Engineer: A lysine on an exposed loop marks this site on the target, a lipoyl-binding domain-containing protein. The binder is a helical minibinder of 78 residues.

The target sequence: MERLAWREPLADGTAALTKEELMDLEITVPDLGEESPEATFVGWLKSVGEPVRAGEAIAEVMTQKVNLEVASPADGVLHAQLVEPEQTVAPGAVIGTVRTP

The starting binder: DIEREFEEEVEEIIEEFKREIEEGGDKREAKRELRIRMFRLMERVREKFREEGISDERIFNILLKQLRRVRRVLREFA

Here is the predicted structure of the unmutated complex.
């Protein structure tokens, strides 16, 4: 992949996407169902810097009724972990990022 | 006692983790293995406790207690 220069600000409304914006995708907590407005973050299955594939389970959350896997949104590298075990998370909450190649 | 059996299995997982570290194993890999074993155990325990008639609320608290225990261990070996 050819590198893009980071030289265009967003001053005129043209999307001059930074390398980080193009490469970092948010990992979000999935829909937990009607009974569970929140979940407890159980833990990460991958470490920062580790390769991941789209759909691969990379973290787990639990509710009173079920344990749920959180899948990577894309192929890439786990870039950031924003939550720790025991933290409460809601559907759609950003728990980390995947950096795409 | 089903709860005691769960606690003993968690202890075994923790002791294997500690032994791996003491034998010079890779910390990153040891932590991943511990988490995978814990995730699998917690899934089995939820199913088994339900079969024994334990309420979902109580099952959750039992699981959370052991999650806290494992988190403390992992912090110690950070």
């Amino acid at each position: 992949m050819e590198r893009l220069a980071w030289r265009e600000p967003l001053a005129d409304g043209t999307a001059a996407l930074t390398k980080e914006e193009l490469m970092d995708l948010e990992i979000t907590v999935p829909d937990l169902g009607e009974e569970s407005p929140e979940a407890t973050f159980v833990g990460w299955l991958k470490s920062v810097g580790e390769p991941v594939r789209a759909g691969e389970a990379i973290a787990e959350v639990m509710t009173q009724k079920v344990n749920l896997e959180v899948a990577s949104p894309a192929d890439g590298v786990l870039h950031a972990q924003l939550v720790e075990p025991e933290q409460t998370v809601a559907p759609g909450a950003v728990i980390g990022t995947v950096r795409t190649p | 006692d089903i709860e005691r059996e769960f606690e003993e299995e968690v202890e075994e997982i923790i002791e294997e983790f500690k032994r791996e570290i003491e034998e010079g194993g890779d910390k990153r890999e040891a932590k991943r293995e511990l988490r995978i074993r814990m995730f699998r155990l917690m899934e089995r325990v939820r199913e088994k406790f339900r079969e024994e008639g334990i309420s979902d609320e109580r099952i959750f608290n039992i699981l959370l207690k052991q999650l806290r225990r494992v988190r403390r261990v992992l912090r110690e070996f950070a």

How do they meet?

Analyst: All structures and binding effects here are computed predictions, not measurements. The binder's second and third helices lie across the target's Val42, Leu45 and Met62. Around these sit the target's Lys65 loop and its acidic Glu50, Glu60, Glu84 and Glu86. Each round changes binder residues in the incumbent, the best design so far.

Engineer: The first round makes Arg71 to His and Arg75 to Lys, in the third helix. Arg71 forms salt bridges with the target's Glu84 and Glu86 and lies against Pro85, while Arg75 has no steady contact.

Analyst: By the model, this design is more likely to bind, and it becomes the incumbent. His71 rests on the target's Pro85 and Glu86 and hydrogen-bonds to the latter; Lys75 stays free. A compact ring may suit this spot, though neither change is isolated.

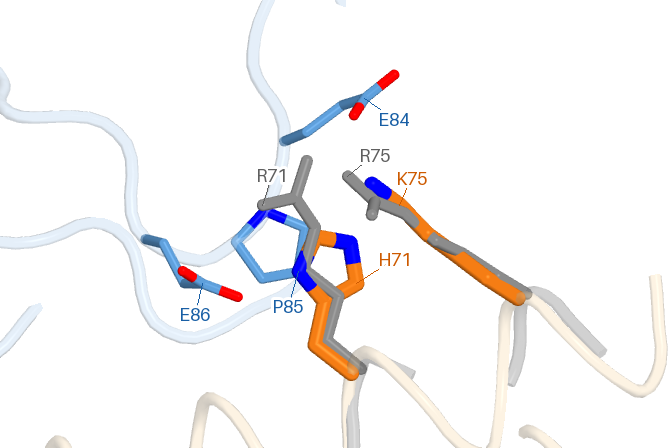
Arg71 to His and Arg75 to Lys near the target's Glu84, Pro85 and Glu86, with old side chains gray, new ones orange and target residues blue. These views use one predicted model apiece and draw its polar contacts as dashes; the text counts only contacts that most of the models share.

Engineer: Next come Arg32 to Lys, Phe39 to Arg, Arg46 to Ile and Leu64 to Tyr. On the target, Arg32 pairs with Glu50, Phe39 covers Val42, Gly43, Leu45 and Glu60, Arg46 hydrogen-bonds to the Lys65 loop and Asn67, and Leu64 touches Met62.

Analyst: The model makes binding less likely. The pose shifts, and although Tyr64 hydrogen-bonds to the target's backbone at Phe41 and Glu86, the other three new residues make little or no contact. Their losses probably outweigh that gain.

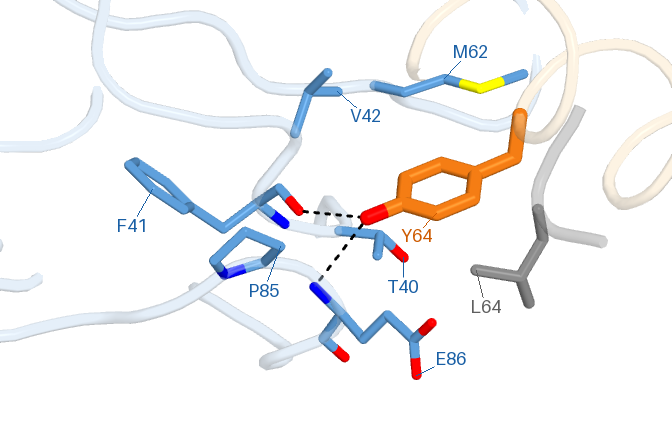
Leu64 to Tyr beside the target's Thr40, Phe41, Val42, Met62 and Glu86.

Engineer: What about Phe39 to Tyr, Asp56 to Gln, Phe60 to Tyr and Arg68 to Lys? Phe39 covers the target's Val42 patch, Asp56 pairs with Lys65, Phe60 lies on Thr40 and Met62 through Gln64, and Arg68 pairs with Glu86.

Analyst: This version is less likely to bind, by the model. Lys68 keeps its salt bridge and Tyr60 hydrogen-bonds to the target's Thr40, but Gln56 cannot pair charges and Tyr39 only grazes the surface. Lost nonpolar packing may contribute.

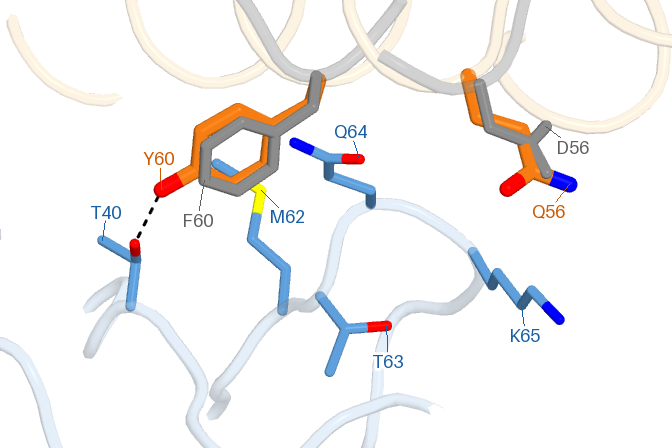
Phe60 to Tyr and Asp56 to Gln by the target's Thr40, Met62, Gln64 and Lys65.

Engineer: Now Arg50 to Asp and Phe60 to Leu. Arg50 hydrogen-bonds to the backbone of the target's Lys65, and Phe60 spreads from Thr40 to Gln64.

Analyst: Predicted binding becomes less likely. The pose moves, Asp50 loses contact, and Leu60 reaches only the target's Met62. Both shorter side chains seem to loosen the hold on this loop.

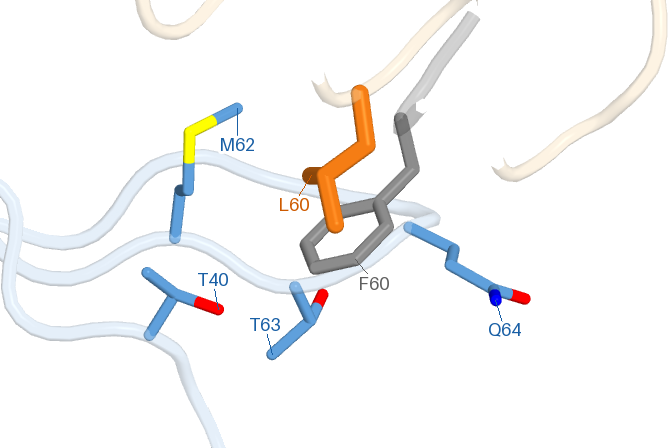
Phe60 to Leu by the target's Thr40, Met62, Thr63 and Gln64.

Engineer: Take Ile36 to Glu with His71 to Arg. Ile36 brushes the target's Leu45, and His71 sits on Pro85 and Glu86.

Analyst: The model rates the pair less likely to bind. Arg71 regains a salt bridge with the target's Glu84, while Glu36 touches nothing steadily. A charge near the nonpolar Leu45 may be costly, or arginine may fit less well, as the first round suggests.

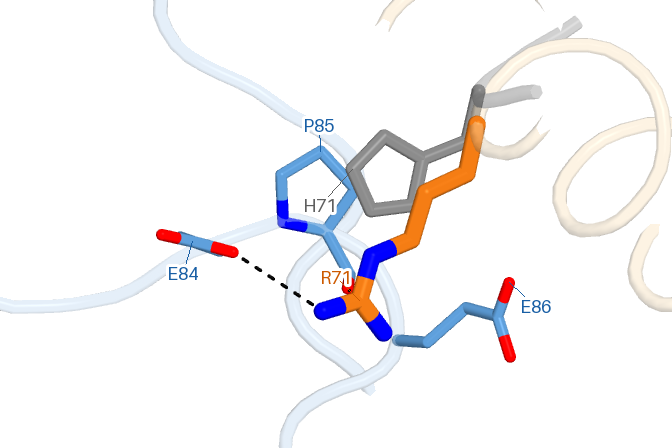
His71 to Arg beside the target's Glu84, Pro85 and Glu86.

Engineer: And Asp56 to Pro with Glu57 to Asn, early in the third helix? Asp56 pairs with the target's Lys65, and Glu57 just reaches Gln64.

Analyst: They leave the design less likely to bind, by the model. Both new residues contact the target's Gln64, but the salt bridge goes, as does the hydrogen bond from the binder's Arg50 to Lys65. Rigid proline may disturb the local geometry.

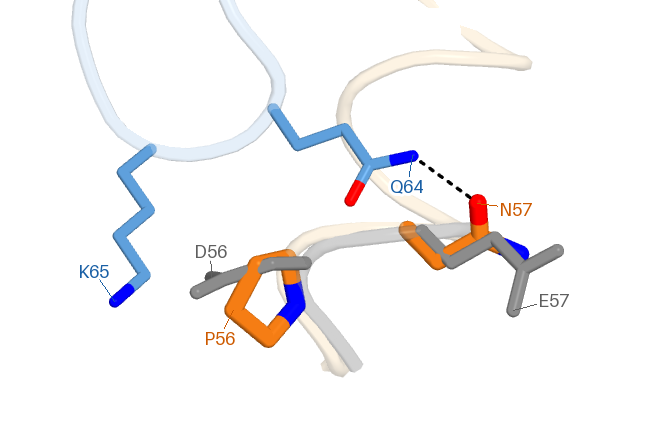
Asp56 to Pro and Glu57 to Asn near the target's Gln64 and Lys65.

Engineer: His71 to Ile comes alone, replacing a ring that lies on the target's Pro85 and hydrogen-bonds to Glu86.

Analyst: Binding is about as likely in the model, and the incumbent stays. Ile71 lies on both target residues without the hydrogen bond, so packing appears to be enough here.

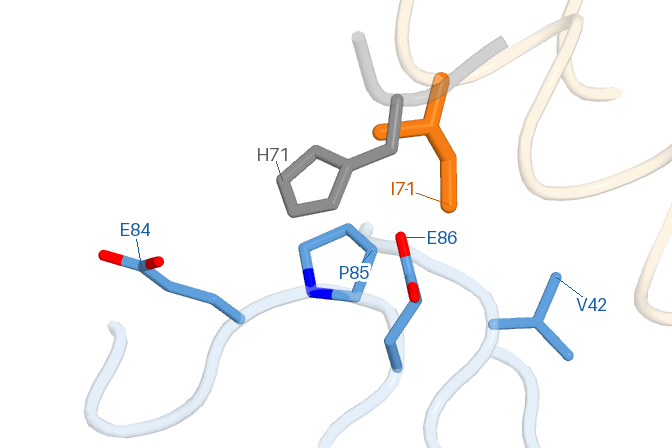
His71 to Ile by the target's Val42, Glu84, Pro85 and Glu86.

Engineer: What of Phe39 to Leu, in the second helix? The ring covers the target's Val42, Gly43, Leu45 and Glu60.

Analyst: With leucine, the model finds binding less likely. Leu39 loses the target's Gly43 but keeps the rest, and the binder's Arg32 gains a hydrogen bond to the backbone of Leu45. These contacts don't clearly explain the decline.

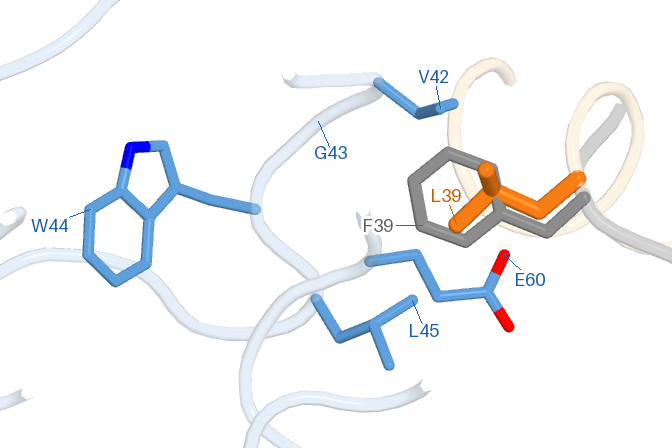
Phe39 to Leu against the target's Val42, Gly43, Leu45 and Glu60.

Engineer: This round has Arg35 to Leu, Glu43 to Gln, Arg46 to Ser and Asp56 to Glu. Arg35 and Glu43 skim the target's Trp44 and Asn67, respectively. Arg46 hydrogen-bonds to Asn67 and the backbone of Thr63 and Gln64, and Asp56 pairs with Lys65.

Analyst: The result is less likely to bind, by the model. Glu56 keeps the salt bridge, Leu35 and Gln43 remain marginal, and Ser46 has no steady contact. I suspect the lost arginine, since serine is too short to replace its hydrogen bonds, but it isn't isolated.

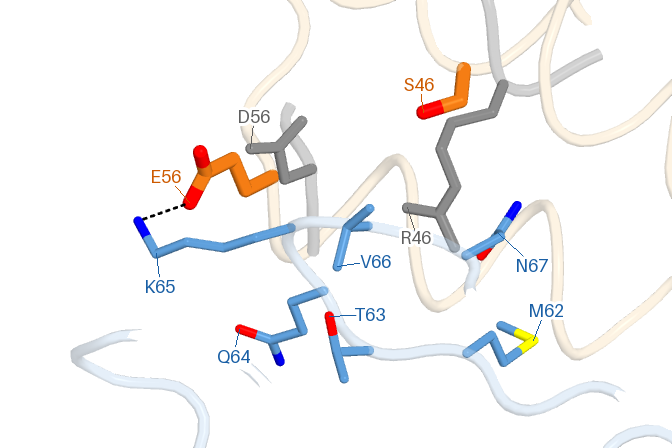
Arg46 to Ser and Asp56 to Glu along the target's Met62 through Asn67.

Engineer: How does Phe39 to Val fare? It replaces the same ring over the target's Val42, Gly43, Leu45 and Glu60.

Analyst: The model judges it more likely to bind, so Val39 is carried forward. It touches only the target's Leu45 and Glu60, but the binder's Ile36, Glu43 and Leu67 now settle against Leu45, Glu60 and Pro85, respectively. Valine's short, branched shape may let its neighbors seat better than phenylalanine or leucine does.

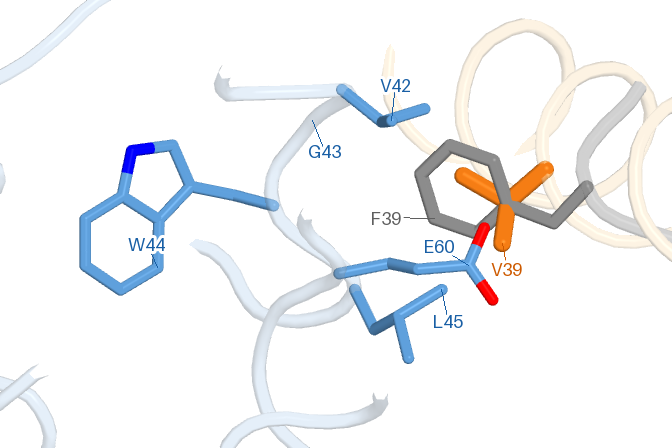
Phe39 to Val against the target's Val42, Gly43, Leu45 and Glu60.

Engineer: Then Arg28 to Ala, near the start of the second helix. Arg28 hydrogen-bonds to the backbone of the target's Val48.

Analyst: That change makes binding less likely, by the model. Ala28 has no steady contact, which suggests that a long hydrogen-bond donor helps secure this edge.

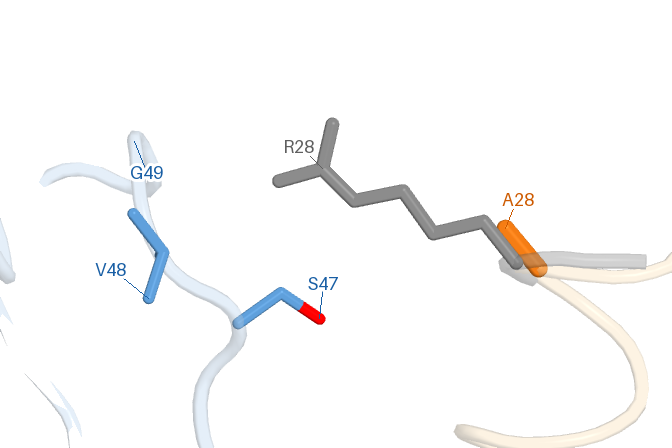
Arg28 to Ala near the target's Ser47, Val48 and Gly49.

Engineer: Consider Arg32 to Gln, Ile36 to Ala, Glu43 to Gln and Arg68 to Ala. The arginines pair with the target's Glu50 and Glu86, Ile36 touches Leu45, and Glu43 sits near the like charges of Glu60 and Glu69.

Analyst: By the model, this design is far less likely to bind. All four positions lose contact, the pose shifts, and the binder's Val39 leaves the target's Leu45 and Glu60. Losing salt bridges on both helices along with nonpolar packing probably swamps any relief from repulsion.

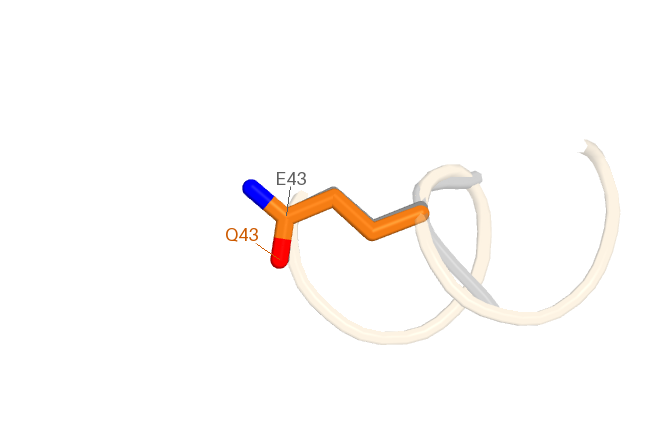
Glu43 to Gln, with the old binder laid onto the new pose and no target residue close enough to draw.

Engineer: Next are Met42 to Ala and Glu57 to Lys. The binder's Met42 lies on the target's Val42 and Met62, while Glu57 grazes Gln64.

Analyst: Binding is less likely in the model. Lys57 stays marginal, Ala42 only brushes the target's Asn67, and the binder moves, losing packing on Leu45 and the Glu50 salt bridge. The missing methionine bulk is the likelier cause.

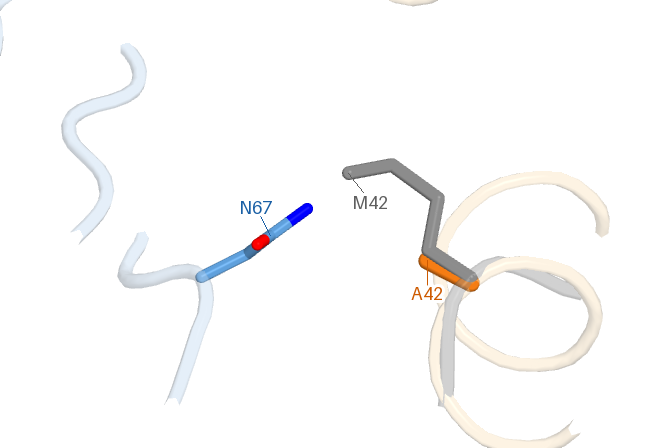
Met42 to Ala near the target's Asn67, with the old binder laid onto the new pose.

Engineer: What about Arg35 to Met? The arginine makes only glancing contact with the target's Trp44.

Analyst: This one is more likely to bind, by the model, and becomes the incumbent. Met35 lies on the target's Val42 and Gly43, which Phe39 covered in the starting design. A flexible nonpolar chain plausibly fills space that valine leaves open.

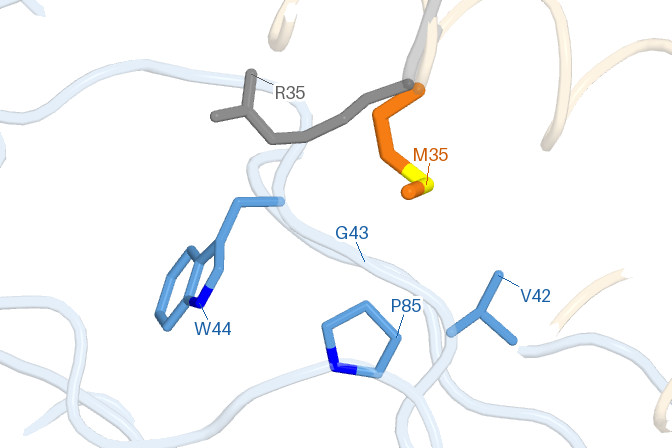
Arg35 to Met by the target's Val42, Gly43, Trp44 and Pro85.

Engineer: Now Asp56 to Ser. In this incumbent, Asp56 rests against the target's Lys65 without a salt bridge.

Analyst: The model finds it about equally likely to bind, so Asp56 stays. Serine touches the same lysine, suggesting that the negative charge adds little in this design.

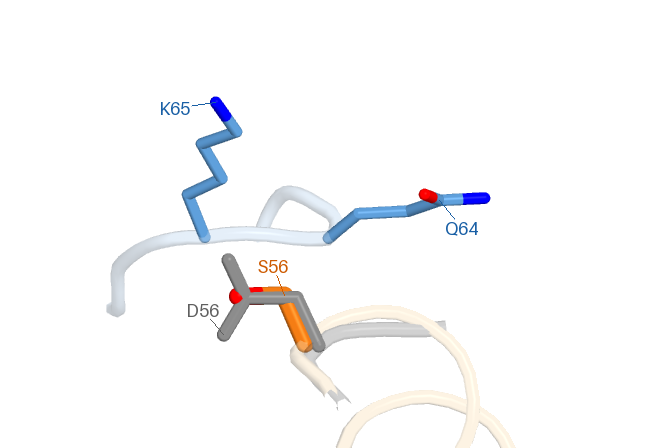
Asp56 to Ser beside the target's Gln64 and Lys65.

Engineer: Here are Asp26 to Pro, Met38 to Phe, Glu43 to Arg and Ile54 to Val. Glu43 touches the target's Asn67, close to Glu60 and Glu69. Met38 and the loop residues Asp26 and Ile54 have no steady contact.

Analyst: Together they make binding more likely, by the model, and all four are kept. Arg43 forms a salt bridge with the target's Glu60 and still touches Asn67. Phe38 grazes Val42, and the loop residues stay clear. Turning repulsion into attraction is a plausible reason, though no round isolates it.

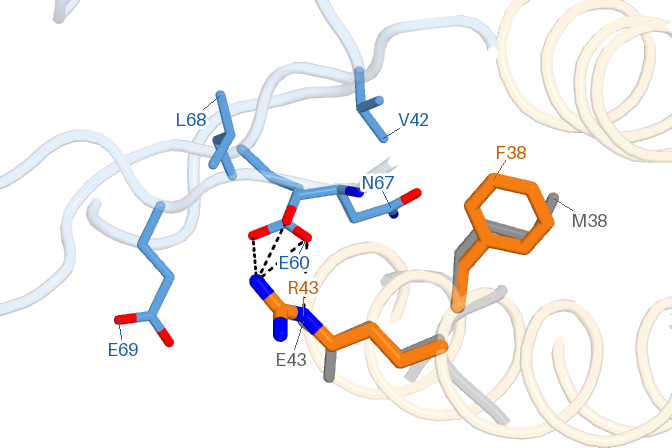
Glu43 to Arg and Met38 to Phe near the target's Val42, Glu60, Asn67 and Glu69.

Engineer: And Met35 to Pro, Glu57 to Gln, Phe60 to Tyr and Leu67 to Tyr? On the target, Met35 covers Val42 and Gly43, Glu57 skims Gln64, Phe60 spans Thr40 and Met62 through Gln64, and Leu67 touches Val42, Pro85 and Glu86.

Analyst: The model makes this design far less likely to bind. It finds no reliable placement, so there are no contacts to interpret. Proline could break the second helix and Tyr67 could crowd the interface, but both are guesses.

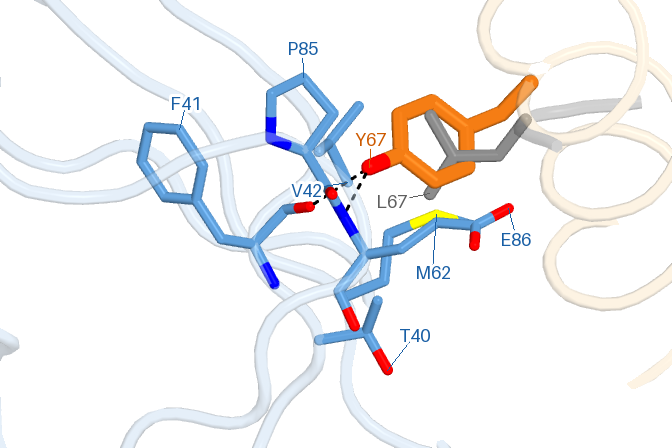
Leu67 to Tyr with the target's Val42, Met62, Pro85 and Glu86.

Engineer: Take Arg28 to Lys and Leu64 to Phe. Arg28 touches the target's Ser47 and hydrogen-bonds to the backbone of Val48; Leu64 lies on Met62.

Analyst: Binding is roughly as likely, by the model, and the incumbent holds. Lys28 keeps the bond to the target's Val48 and adds one to Ser47, while Phe64 also reaches Thr40 and Glu86. Both seem tolerated, with no predicted gain from the extra contacts.

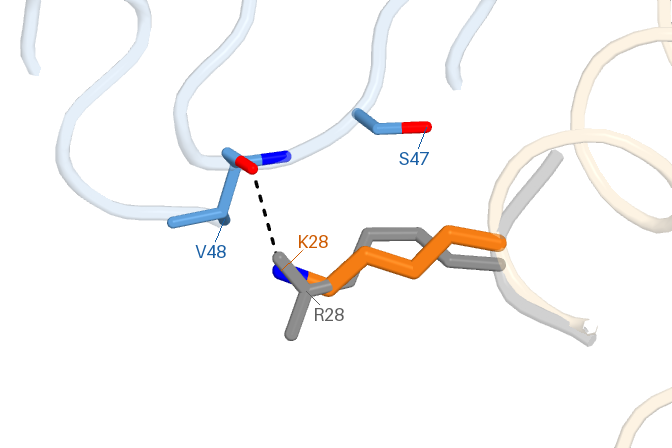
Arg28 to Lys beside the target's Ser47 and Val48.

Engineer: Which design comes out best?

Analyst: The incumbent, carrying Pro26, Met35, Phe38, Val39, Arg43, Val54, His71 and Lys75. By the model, it is far more likely to bind than the start, and its interface is confidently predicted.

Its sequence: DIEREFEEEVEEIIEEFKREIEEGGPKREAKRELMIRFVRLMRRVREKFREEGVSDERIFNILLKQLRRVHRVLKEFA

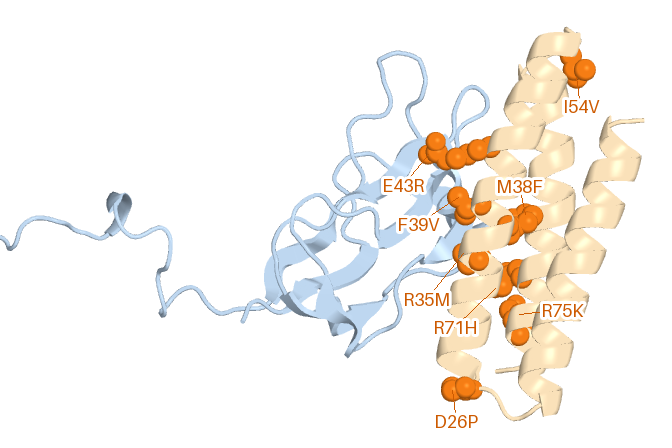
The final complex, with the target pale blue, the binder pale orange and side chains that differ from the start as orange spheres.

Engineer: So what does this target want from a binder?

Analyst: The predictions favor a nonpolar center over the target's Val42, Leu45 and Met62, supplied by the binder's Met35, Ile36, Val39, Met42, Phe60, Leu63, Leu64 and Leu67. Shape matters: at binder position 39, valine beats both phenylalanine and leucine.

Around that center, they favor the binder's Arg32, Arg43 and Arg68 facing the target's Glu50, Glu60 and Glu86. They also favor long donors for the target's backbone, with Arg46 and Arg50 at the Lys65 loop and arginine or lysine at binder position 28. Most of that evidence comes from combined changes. Binder position 71 accepts histidine or isoleucine against the target's Pro85, and position 56 accepts aspartate or serine.

The predictions argue against shortening those long donors, stripping the salt bridges or hollowing out the center, and more tentatively against an acid facing the target's Glu60 or a proline within the binding helices.